Substitutions in a nanobody against a Eubacteriales ubiquitin-like domain-containing protein

Target sequence: MIIIDVEVPLLDKKYDVQIDENTPVYEVKEEITDMICRKEQCVLVGKIERLLIWDMQSGKRLDEKLTAWESGLVTGSRLMLV

Starting nanobody (VHH) sequence: EVQLLESGGGEVQPGGSLRLSCAASGFTFSLVVLSWYRQAPGKQREWVSTITVKGTAFYAESVKGRFTISRDNAKNTLYLQMSSLRAEDTAVYYCAKGFTPTSGRRLFADDIYWGQGTLVTVKP

The site has two main parts. The binder's CDR3 pairs, backbone to backbone, with the target strand at V43 to V45 and packs against nearby leucines. CDR1, CDR2 and the framework cover target P9, W54, M56 and M80, beside the acidic E7 and D12.

Numbering is sequential along each chain, not an antibody scheme, and residues are the binder's unless marked as the target's. All structures and binding effects here are computed estimates that experiments would have to confirm. Each mutant is made from, and compared with, the working design, meaning the best so far.

1. After Y59F and F108Y, how well is the nanobody expected to bind? Result: Probably about as well as before, so the starting design stays. Either ring at 59 only grazes target M56, and either ring at 108 rests against target V45. The hydroxyl removed from one and added to the other appears to matter little.

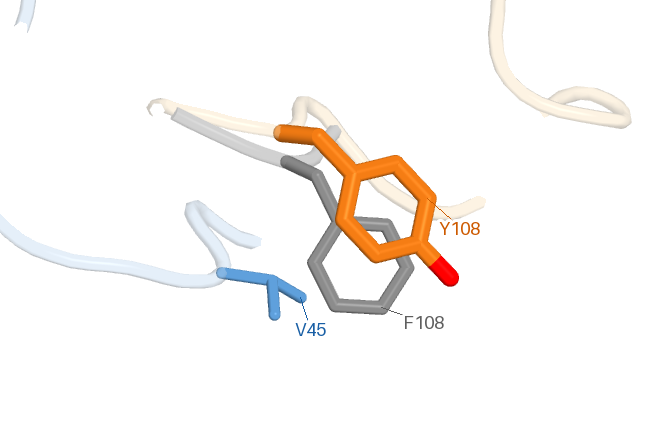
F108Y beside target V45, with the old side chain gray, the new one orange and the target blue. Throughout, dashed lines are the polar contacts of just the one model drawn; the text follows the consensus of the predictions, so the two can differ.

2. What consequence do F58S and R106M have for binding? Result: Predicted binding becomes stronger, and this becomes the working design. In CDR2, F58 lay against target E7, M56 and M80, whereas the small, polar S58 hydrogen-bonds to E7. T52 also gains a hydrogen bond to target D12, although T50 and I112 lose some packing. In CDR3, M106 touches target V45 as arginine did. Hydroxyls plausibly suit the acidic patch, but neither substitution is tested alone.

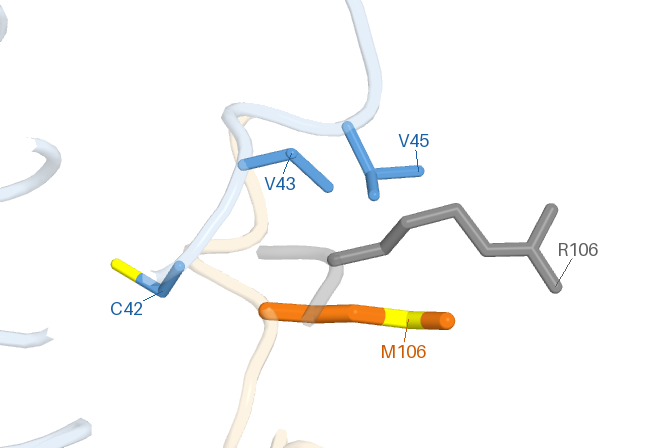
R106M with target C42, V43 and V45.

3. What verdict would you give S58G with F108A? Result: Strongly unfavourable; predicted binding drops sharply, and the pair is discarded. Glycine has no hydroxyl to offer target E7, and alanine only brushes target L10 and V45, where the ring had packed against V45. Both parts of the site lose contact at once.

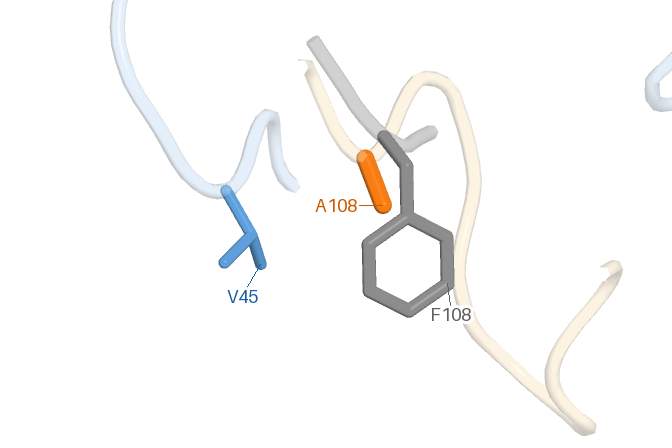
F108A beside target V45.

4. True or false: K54F with L107F would boost affinity. Result: False; predicted affinity goes down, and neither is kept. F107 retains the backbone bonds and extends beyond leucine's partners, target C37 and L44, to others including V8, L10 and L51. However, F54 puts a nonpolar ring against target D12, which lysine only skimmed, and T52 loses its hydrogen bond there. That cost may outweigh the added packing.

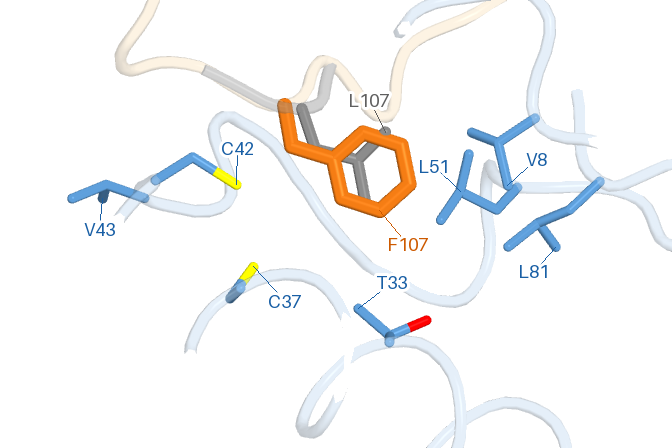
L107F among target V8, T33, C37, C42, V43, L51 and L81.

5. True or false: T52V with A109E makes a weaker binder. Result: True, modelled binding weakens, so the working design stands. Valine still sits against target P9 and D12 but lacks threonine's hydrogen-bonding hydroxyl. E109 loses alanine's backbone bonds to target V45 and K47, and the CDR3 pairing shifts, with G104 replacing R105 and L107 as the partner of target V43. Either disruption could be responsible.

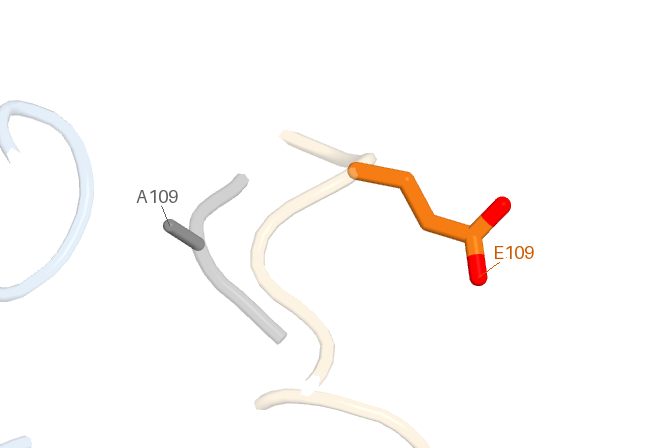
A109E, with the old binder laid onto the new pose and no target residue near enough to draw.

6. After K54G and T56V, how well is the nanobody expected to bind? Result: Probably less well, and both are dropped. These CDR2 residues had only glancing contact with target D12; V56 keeps that, while G54 has no steady contact. T52 again loses its hydrogen bond to D12, suggesting that its neighbours help position it.

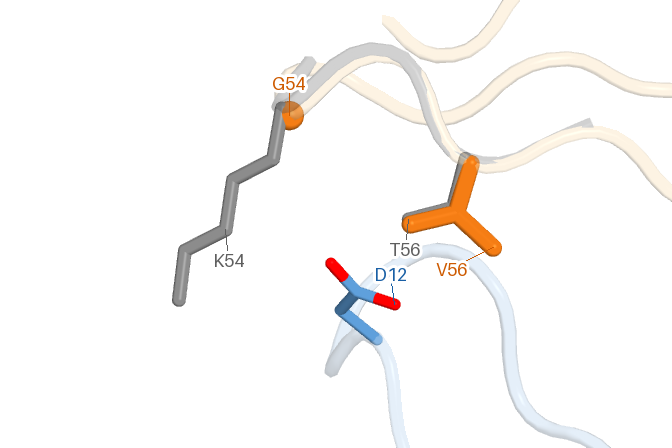
T56V and K54G near target D12.

7. What do T52L and R105V do to binding? Result: Predicted binding becomes far weaker, and the mutant is set aside. T52 had hydrogen-bonded to target D12, and the R105 backbone to target V43. The mutant has no reliable modelled placement, so a poor fit of the larger, nonpolar leucine beside D12 is only an inference.

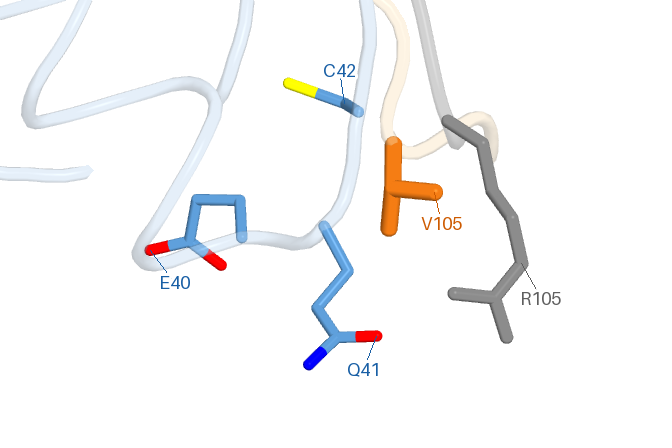
R105V with target E40, Q41 and C42.

8. How would you judge T52M with T56Y? Result: Very unfavourable; computed binding falls steeply, and neither carries forward. Two small threonines near target D12 give way to bulky side chains, and the nanobody no longer settles convincingly on the target. Crowding and loss of the T52 hydroxyl are plausible causes.

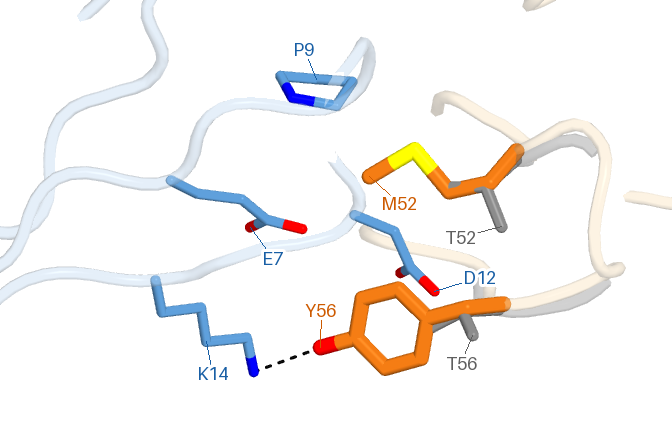
T52M and T56Y with target E7, P9, D12 and K14.

9. True or false: M106I with A109E would raise affinity. Result: False; predicted affinity stays about level, leaving the working design unchanged. As in mutant 5, E109 loses its backbone bonds and CDR3 shifts. Here I106 takes over the role of L107, bonding to the backbone of target V43 and V45 and nestling against L10, L11, C42 and L44. L107 in turn packs against target V45, as M106 did. This exchange may compensate for the lost bonds.

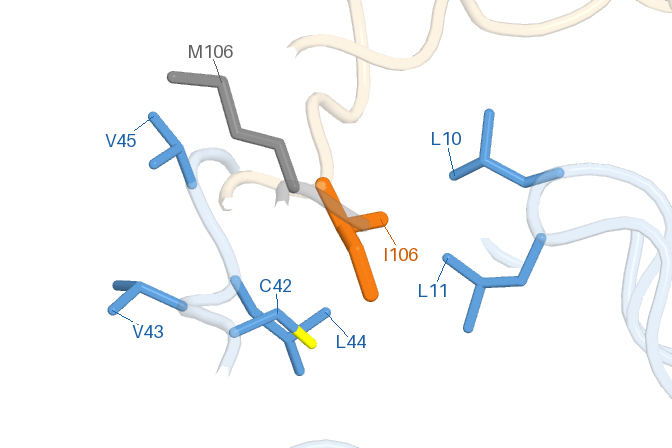
M106I among target L10, L11, C42, V43, L44 and V45.

10. True or false: T56V with S58G weakens binding. Result: True, predicted binding is much weaker, and the pair is rejected. Hydroxyls disappear near target D12 and E7, and no dependable binding arrangement emerges. Both mutants containing S58G fare very badly, which hints that glycine costs the E7 bond or loosens CDR2, though each has a second substitution.

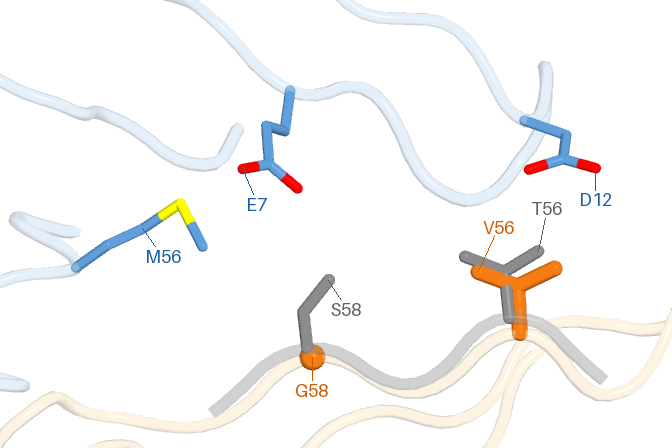
T56V and S58G with target E7, D12 and M56.

11. With P101V and R105F in CDR3, how well is the nanobody predicted to bind? Result: About as well as before, so neither is adopted. V101 meets target L10 more fully than proline did. F105 lies against target L11 and C42 but loses arginine's backbone bond to V43. The gains and the loss may cancel.

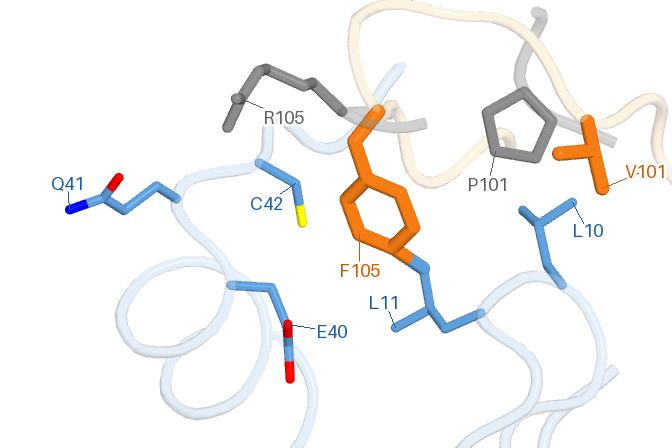
R105F and P101V with target L10, L11, E40, Q41 and C42.

12. What follows for binding from S58F and A109G? Result: Modelled binding becomes weaker, and the working design holds. G109 preserves the backbone bonds to target V45 and K47. The restored F58 leans on target E7 and M56 without serine's hydrogen bond, and T52 loses its hold on target D12. This mirrors mutant 2 and points toward position 58, although glycine's flexibility could contribute.

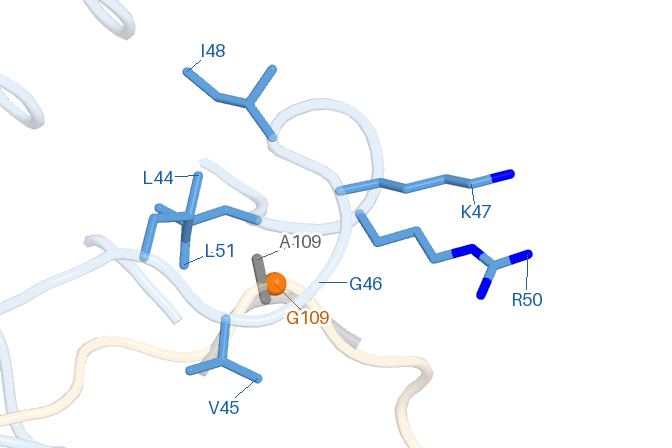
A109G with target L44, V45, G46, K47, I48, R50 and L51.

13. What verdict does T100M with R105W deserve? Result: Unfavourable; predicted binding goes down, and both are left behind. M100 loses threonine's faint contact with target L10, while W105 keeps the backbone bond to target V43. These small differences do not explain the decline.

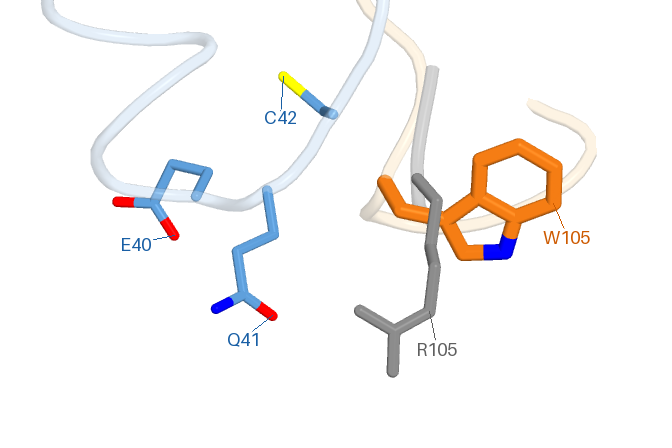
R105W with target E40, Q41 and C42.

14. True or false: F99A with F108L would boost affinity. Result: True, predicted affinity goes up, and both join the working design. Position 99 only grazes target L10 before and after, so its ring seems dispensable. L108 keeps the contact with target V45 and adds L10, suggesting that branched leucine fits this hydrophobic surface well. A109 trades its backbone bond to target K47 for packing against G46. The credit cannot be divided between the substitutions.

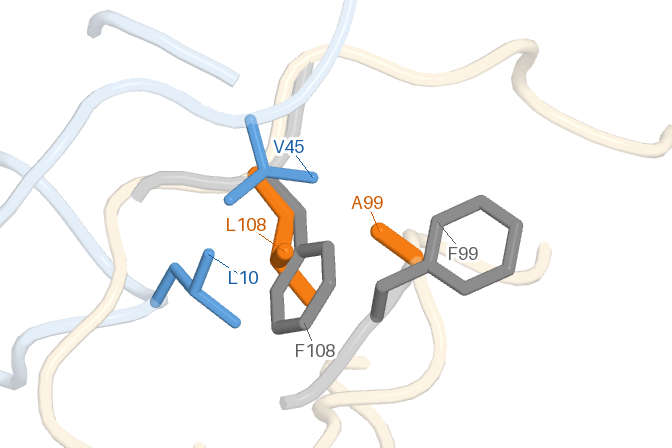
F108L and F99A with target L10 and V45.

15. True or false: S58H with L107F makes a weaker binder. Result: False; computed binding hardly shifts, and the working design is retained. H58 exchanges serine's hydrogen bond for packing against target E7, M56 and M80. F107 merely brushes target L10 and V45, giving up leucine's backbone bonds and its contacts with target L11, C37 and L44. L108 also loses target L10. The contacts leave it unclear why these losses cost so little.

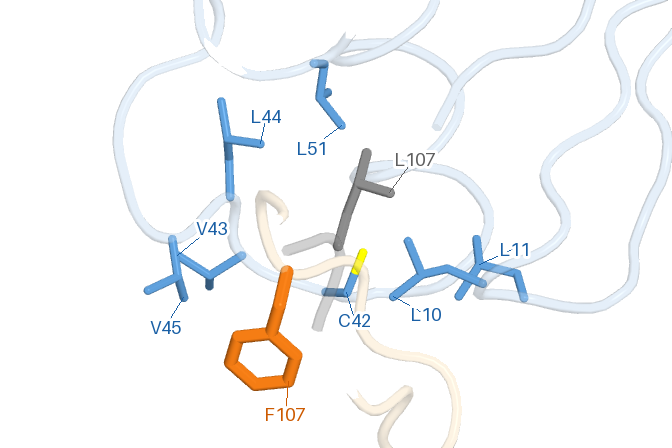
L107F with target L10, L11, C42, V43, L44, V45 and L51.

16. After V33N and I112F, how well is the nanobody expected to bind? Result: Probably far less well, and neither is kept. V33 in CDR1 had rested on target P9, and I112 in CDR3 on target L52. The mutant cannot be placed with confidence. A polar amide may suit proline poorly, or the larger ring may not fit against leucine.

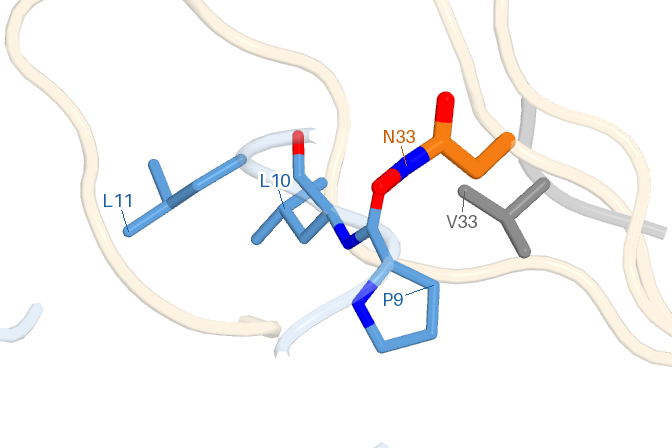
V33N with target P9, L10 and L11.

The best design overall is mutant 14, carrying F58S, F99A, R106M and F108L. It is predicted to bind far better than the start, with a confidently modelled interface.

Final sequence: EVQLLESGGGEVQPGGSLRLSCAASGFTFSLVVLSWYRQAPGKQREWVSTITVKGTASYAESVKGRFTISRDNAKNTLYLQMSSLRAEDTAVYYCAKGATPTSGRMLLADDIYWGQGTLVTVKP

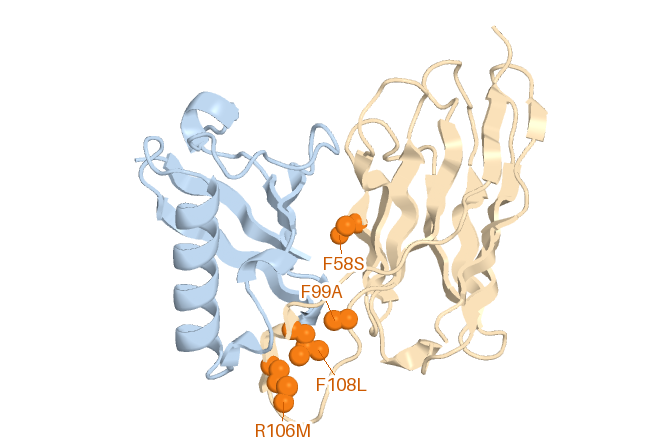
The final complex, with the target pale blue, the binder pale orange and side chains that differ from the start as orange spheres.

For this target, the predictions favour small hydroxyl side chains in CDR2: S58 facing target E7, and T52 and T56 facing target D12. In CDR3 they favour backbone pairing of R105, L107 and A109 with target V43 and V45, supported by nonaromatic hydrophobic side chains at 106 to 108. Around these, the best design keeps V33 on target P9, the aromatic Y37 and W47 on target W54, I112 on target L52, and salt bridges from D111 to target R50 and E61 to target R78.

The predictions disfavour nonpolar replacements for T52, nearby changes that break its bond to target D12, and glycine at 58. Alanine at 108, asparagine at 33 and phenylalanine at 112 are also suspect, though every one of these warnings rests on paired substitutions.